Scientist: This site on an FAD-dependent monooxygenase from Actinomycetes mixes charged side chains, hydrophobic ones and exposed backbone. How does a nanobody satisfy all of them at once?

The target sequence is: MHAVVVGGGIGGLGAAAGLHRVGWTVTVLEQATEFGDVGAGISLWPNALRCLDELGVDLGAHLAPQHEGGFQDRRGRRVTRYDAAAFARIHGRPLGAIHRRDLIDALRAAVPADSLRTNAEVTEVREDGLVRFTGGELRA

The starting nanobody, numbered sequentially rather than by an antibody scheme, is: QVQLVESGGGLVQVGGSLRLSCVVSGSVSNIYKMGWYRQAPGKRREMVADIFRGGVTEYAGSVKGRFTISRDNAKKTSYLQMNNVKPEDTGVYYCRLSARNIYWGQGTQVTVSS

Predicted starting complex, target first:
Amino acid sequence: MHAVVVGGGIGGLGAAAGLHRVGWTVTVLEQATEFGDVGAGISLWPNALRCLDELGVDLGAHLAPQHEGGFQDRRGRRVTRYDAAAFARIHGRPLGAIHRRDLIDALRAAVPADSLRTNAEVTEVREDGLVRFTGGELRA
Amino acid sequence: QVQLVESGGGLVQVGGSLRLSCVVSGSVSNIYKMGWYRQAPGKRREMVADIFRGGVTEYAGSVKGRFTISRDNAKKTSYLQMNNVKPEDTGVYYCRLSARNIYWGQGTQVTVSS
Repeated sequence: MHAVVVGGGIGGLGAAAGLHRVGWTVTVLEQATEFGDVGAGISLWPNALRCLDELGVDLGAHLAPQHEGGFQDRRGRRVTRYDAAAFARIHGRPLGAIHRRDLIDALRAAVPADSLRTNAEVTEVREDGLVRFTGGELRA
Repeated sequence: QVQLVESGGGLVQVGGSLRLSCVVSGSVSNIYKMGWYRQAPGKRREMVADIFRGGVTEYAGSVKGRFTISRDNAKKTSYLQMNNVKPEDTGVYYCRLSARNIYWGQGTQVTVSS
């Protein structure tokens, strides 16, 4: 089976990695010139970390246990305080902190490089299995 | 050692047809994708056609409708059928194989003449 994934963000790459793991071939079409490289911190919850483990995605030294944080309302007042020890007791592990770029890079590594297309804006999708995009087309 | 051996290149007249073959020799398993790239003098190597393990094909816009890629998994061979060739199809055609690693053939010359 072959899957066409439109968009190369975390969600798209995660889906592509999962489909590849179960034996599908995939094409990921990302309209940008690069897969996301803007650095922002992401907090990964234990269920996301378990999903990444199931996918065989290794975050390596880029994943760090998050030691502090909290949630705030619109006025900047702290609504809850993140207690890493209490959280880990409840959920089995703490929140994991990682830069967005590093997460994207790890997900891309779980997808064959030959499945990834940048500069590829989807222009037409047909019921007969034709997908047209900038610079090419795929046929089922 | 994995080797890709192209054959079928040569001289062909404008509007004519030519069939390229690429045979994979050596021990390689789980071939993900096979394809053909070409390089004209002074230009970068460009993708022409790809075929995935499941039979899904991709074509460059410049060759769609004229070229057809296929593969024979039992023979570990890919084919590029070039119909209605044009002068801009002139170049060295390279077989490419994607498995655990990426492999390239040595290339075969295709020359389109009037």

Colleague: Every structure and outcome here is computed, with no measurement behind it. Initially, the nanobody's CDR1 and CDR3 meet the target around Asp114, while CDR2 lies against strands carrying the target's His2, Thr25 and Leu138.

Scientist: Take the binder's Arg53 to Trp, in CDR2. Is that a stronger binder, a weaker one, or no change?

Colleague: A much weaker one, by prediction. Arg53 hydrogen-bonds to the backbone of target Gly23 and rests against Thr25. With tryptophan, no reliable pose emerges, perhaps because a rigid ring cannot replace that flexible, polar reach.

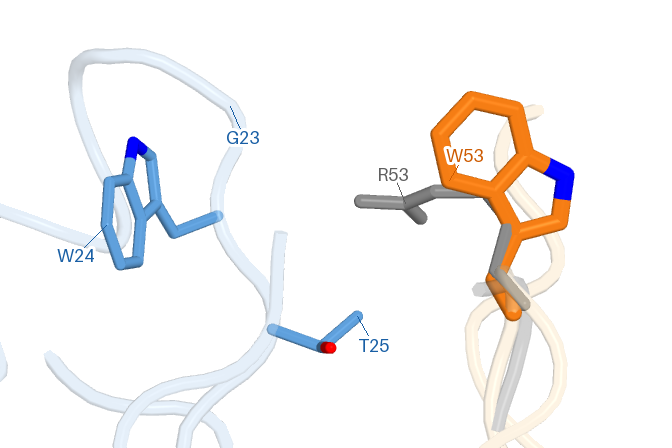
Arg53 (gray) to Trp (orange), overlaid on the earlier pose, with target Gly23, Trp24 and Thr25 in blue. In every panel, a dashed line is a polar contact in that particular model; only those that persist from model to model count as bonds in the text.

Scientist: What does Glu58 to Ser, in CDR2, do to binding?

Colleague: It strengthens predicted binding and becomes the baseline. Serine still touches target Leu138 but gives up Phe133 and the salt bridge to Arg117. Binder Asp50 also loses its bridge to Arg117, while binder Lys33 no longer sits near that like charge. Relieved repulsion may outweigh the losses.

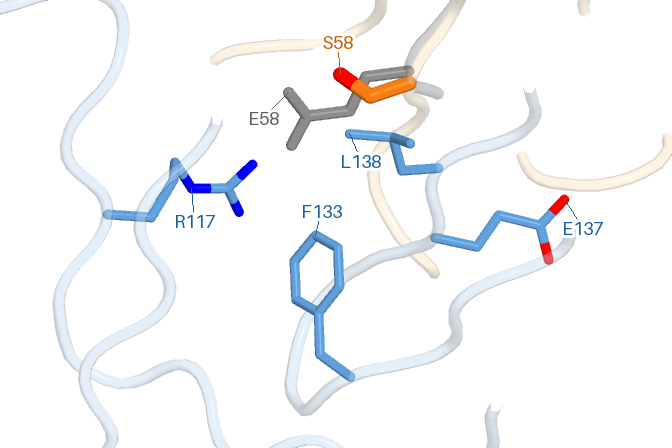
Glu58 to Ser, with target Arg117, Phe133 and Leu138.

Scientist: Does Val56 to Glu, in CDR2, reduce binding?

Colleague: Yes, sharply in the prediction. Valine nestles against target His2, Leu138 and Ala140, and the variant has no dependable placement. Burying a carboxylate there is probably costly.

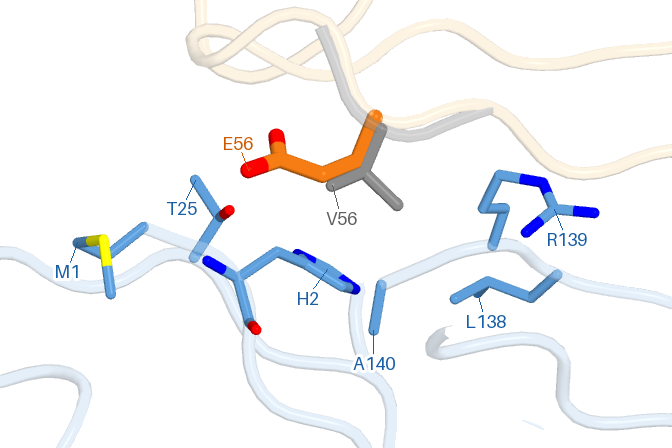
Val56 to Glu, with target His2, Leu138 and Ala140.

Scientist: How would you sort Lys33 to His, in CDR1: stronger, weaker or unchanged?

Colleague: Far weaker, as modelled. Lysine forms a salt bridge with target Asp114 and hydrogen-bonds to its backbone. Histidine, shorter and mostly neutral, likely cannot do both, and no convincing complex appears.

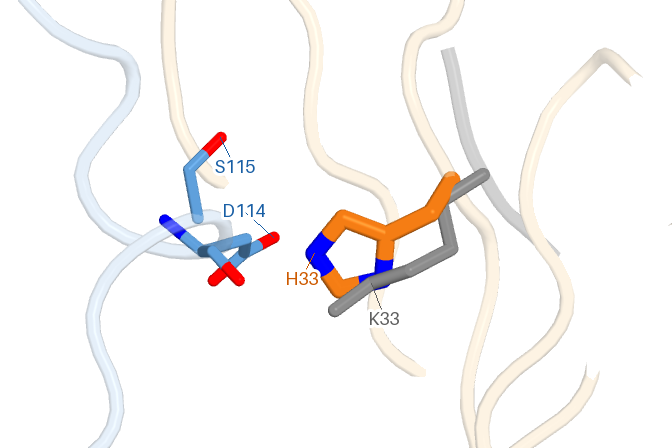
Lys33 to His, with target Asp114 and Ser115.

Scientist: What happens with Val56 to Leu?

Colleague: Predicted binding drops steeply, leaving no trustworthy pose. Leucine is hydrophobic too, so valine's fit against target His2, Leu138 and Ala140 may depend on its compact, branched shape.

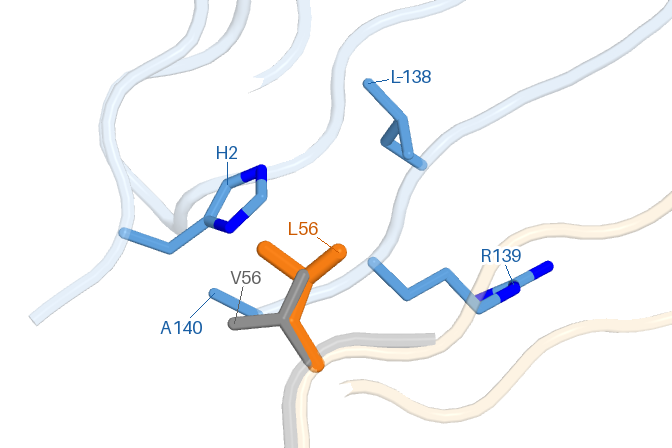
Val56 to Leu, with target His2, Leu138 and Ala140.

Scientist: Does Arg53 to Asn reduce binding?

Colleague: Yes, it is predicted to. Asparagine only grazes target Thr25 and loses the hydrogen bond to Gly23. Polarity without arginine's length seems insufficient.

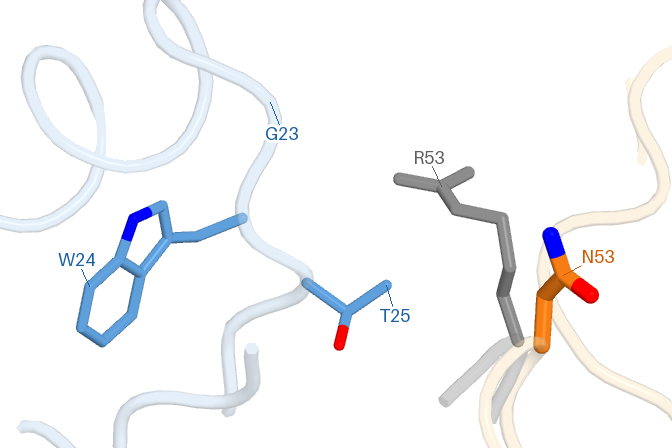
Arg53 to Asn, with target Gly23 and Thr25.

Scientist: Is Phe52 to Tyr, in CDR2, stronger, weaker or the same?

Colleague: Much weaker, by computation. Phenylalanine lies against target His2 and Thr25. The added hydroxyl may lack room or a partner, though the variant's pose is too uncertain to tell.

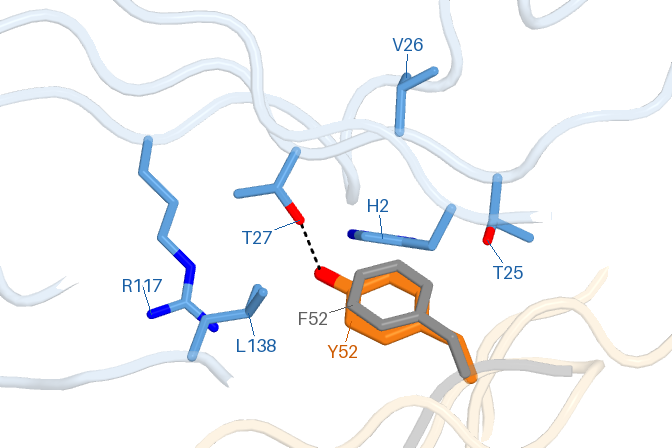
Phe52 to Tyr, with target His2, Thr25 and Thr27.

Scientist: What does Ile102 to Tyr, in CDR3, do?

Colleague: Nothing notable; predicted binding holds about steady. Isoleucine scarcely reaches target Asp114, whereas tyrosine leans against it. That extra contact brings no evident benefit, and the baseline keeps Ile102.

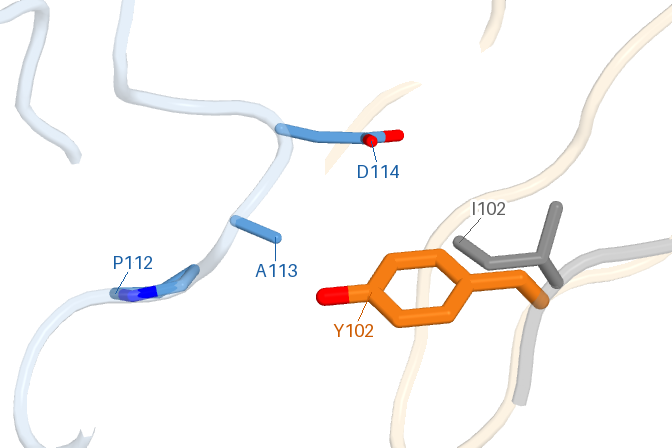
Ile102 to Tyr, with target Pro112 and Asp114.

Scientist: Does Tyr32 to His, in CDR1, together with Val56 to Ala reduce binding?

Colleague: Yes, modelled binding falls. Tyr32 touches target Thr25 and Pro112 and hydrogen-bonds to Ser115 and the Val26 backbone; histidine retains only Thr25. Alanine keeps target His2 and Ala140 but loses Leu138. Binder Ser58 gains a hydrogen bond to the backbone of target Glu137, apparently too little to compensate. Either substitution, or both, could be responsible.

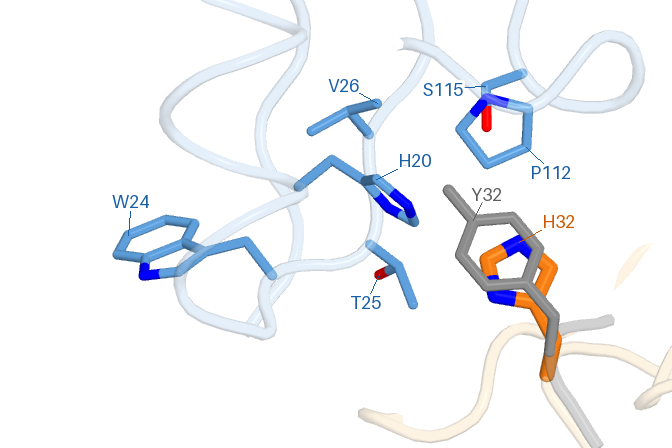
Tyr32 to His, with target Thr25, Val26, Pro112 and Ser115.

Scientist: Sort Tyr32 to His paired with Val56 to Asp: stronger, weaker or no change?

Colleague: Far weaker in the prediction, with no credible pose to replace the tyrosine and valine contacts. Only position 56 differs from the previous variant, suggesting that the patch by target Leu138 tolerates a charge less well than a small nonpolar group.

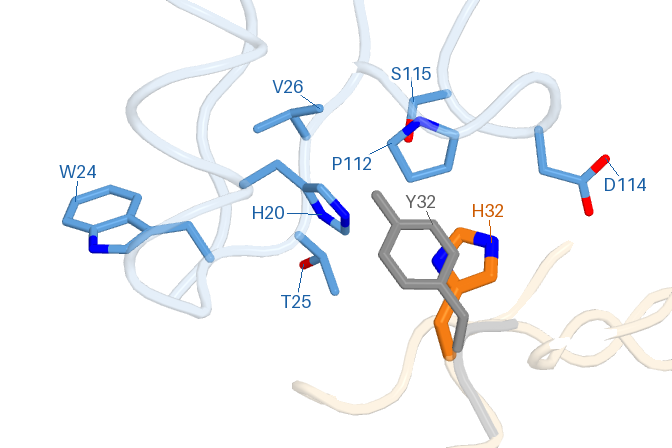
Tyr32 to His, overlaid on the earlier pose, with target Thr25, Val26, Pro112 and Ser115.

Scientist: How does Ser98 to Gly, in CDR3, affect binding?

Colleague: It weakens predicted binding. Serine touches target Asp114 and hydrogen-bonds to it, while the glycine variant cannot be placed reliably. The missing hydroxyl or a looser loop could explain that.

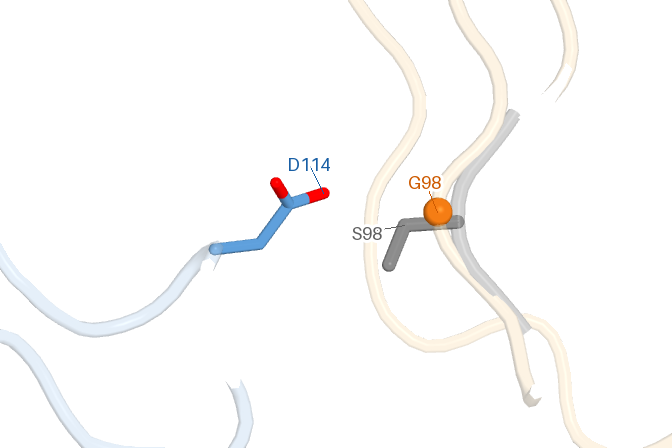
Ser98 to Gly, with target Asp114.

Scientist: Does Ser58 to Glu with Tyr59 to Ser, both in CDR2, reduce binding?

Colleague: No, computed binding increases, and this becomes the baseline. Glu58 regains target Phe133 and the Arg117 salt bridge. Binder Asp50 bridges to that arginine again, binder Lys33 is near it again, and binder Ser98 loses its packing against target Asp114.

This variant differs from the start only by Ser59, yet outperforms a design that already beat the start, so the gain points to Ser59. The contacts don't explain why: tyrosine and serine make the same backbone hydrogen bond with target Glu137.

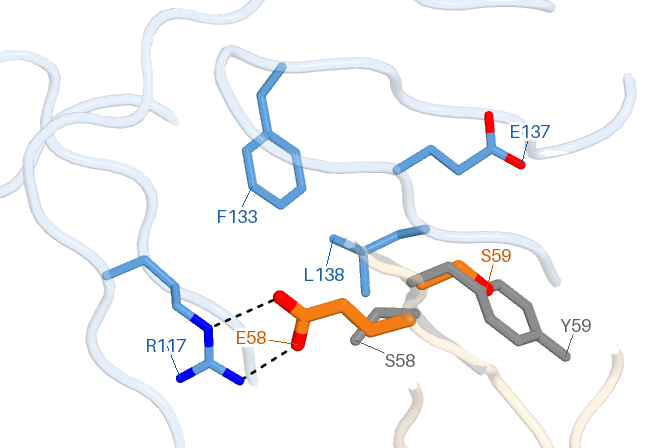
Ser58 to Glu and Tyr59 to Ser, with target Arg117, Phe133, Glu137 and Leu138.

Scientist: Where does Glu58 to Ile belong: stronger, weaker or unchanged?

Colleague: Stronger, as predicted, and it is carried forward. Isoleucine keeps the packing against target Phe133 and Leu138, and binder Val56 gains contact with Leu138. The salt bridges to target Arg117 disappear, as does its closeness to binder Lys33. As with serine here, leaving that charge cluster seems helpful, and isoleucine also suits the hydrophobic neighbors.

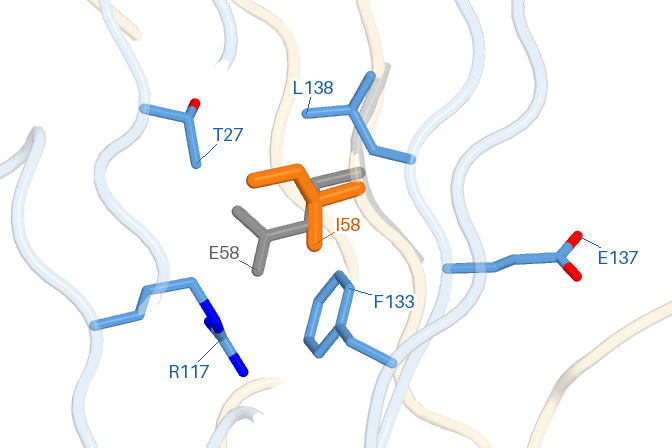
Glu58 to Ile, with target Arg117, Phe133 and Leu138.

Scientist: What does Tyr32 to Ala do to binding?

Colleague: It is expected to weaken it. Alanine just brushes target Thr25, losing Pro112 and the hydrogen bonds to Val26 and Ser115. Binder Lys33 also loses packing against target Asp114, and binder Arg53 lets go of target Gly23 and Thr25. The tyrosine may therefore help seat its neighbors.

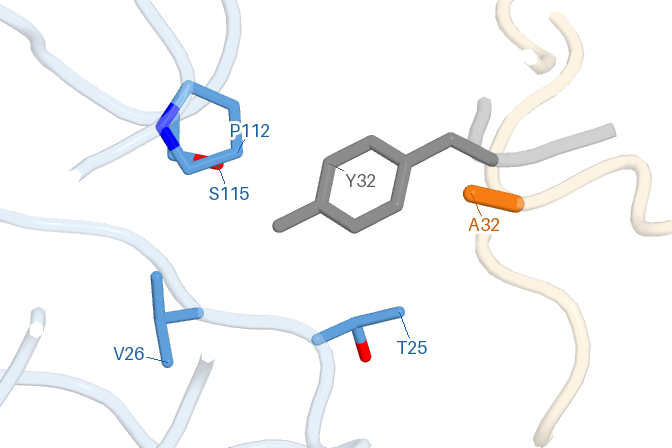
Tyr32 to Ala, with target Thr25, Val26, Pro112 and Ser115.

Scientist: Does Ser59 to Gly reduce binding?

Colleague: No, predicted binding roughly holds. The hydrogen bond with target Glu137 runs between backbones and survives without a side chain, although binder Lys64, in the framework, stops touching that glutamate. The baseline keeps Ser59.

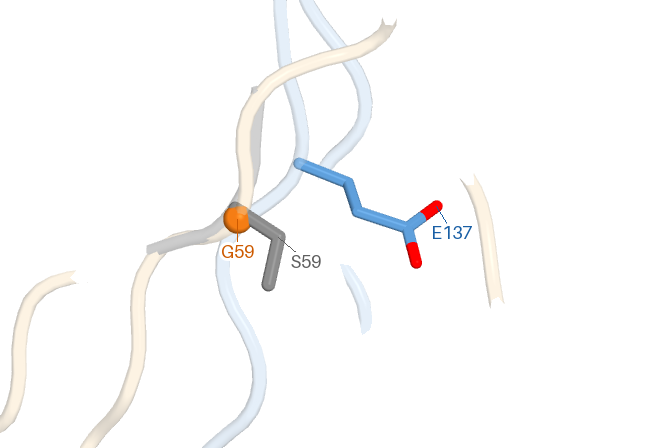
Ser59 to Gly, with target Glu137.

Scientist: Is Lys33 to Tyr a stronger binder, a weaker one, or no change?

Colleague: Much weaker by prediction, with no well-defined pose. Tyrosine cannot supply lysine's salt bridge to target Asp114. Together with histidine's result, that suggests the positive charge matters.

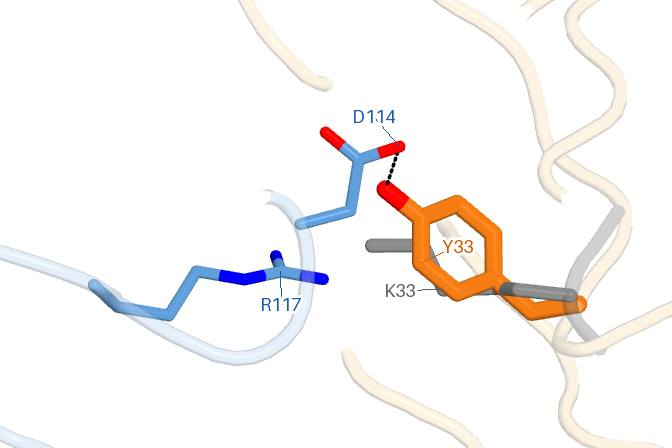
Lys33 to Tyr, with target Asp114 and Arg117.

Scientist: Which design comes out best overall?

Colleague: The one carrying Glu58 to Ile and Tyr59 to Ser. It is predicted to bind far better than the start, with moderate confidence in the modelled interface.

Its sequence is: QVQLVESGGGLVQVGGSLRLSCVVSGSVSNIYKMGWYRQAPGKRREMVADIFRGGVTISAGSVKGRFTISRDNAKKTSYLQMNNVKPEDTGVYYCRLSARNIYWGQGTQVTVSS

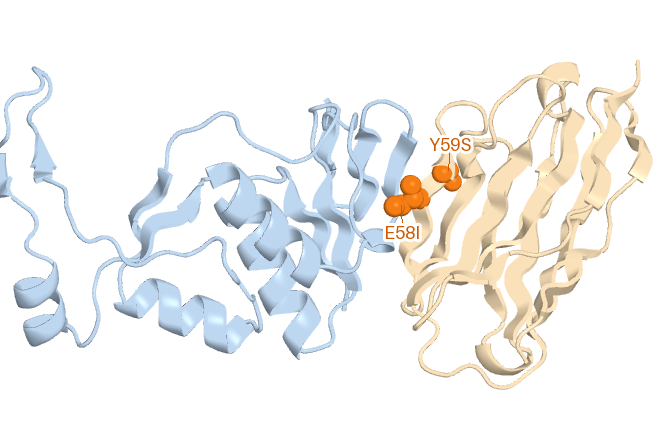
The final complex, with the target pale blue, the binder pale orange, and the changed side chains, Ile58 and Ser59, as orange spheres.

Scientist: So what does this target want from a binder?

Colleague: Around target Asp114, the predictions favor positive charges and hydrogen-bond donors: the binder's Lys33 and Ser98, alongside Arg96, which no variant tests. Around target Thr25, they favor the binder's Tyr32 with its ring and hydroxyl, the plain ring of Phe52, and the long polar reach of Arg53.

Near target Leu138, they favor compact, nonpolar Val56 and hydrophobic Ile58 on the binder. Its Thr57, Ser59 and Gly61 pair backbone to backbone with target Arg139, Glu137 and Gly135, and a small residue suffices at 59.

They argue against acidic or larger side chains at binder position 56, a hydroxyl on the ring at 52, aromatic replacements at 33 or 53, and trimming 32, 53 or 98. Nor do they favor keeping Glu58 merely for its salt bridge to target Arg117.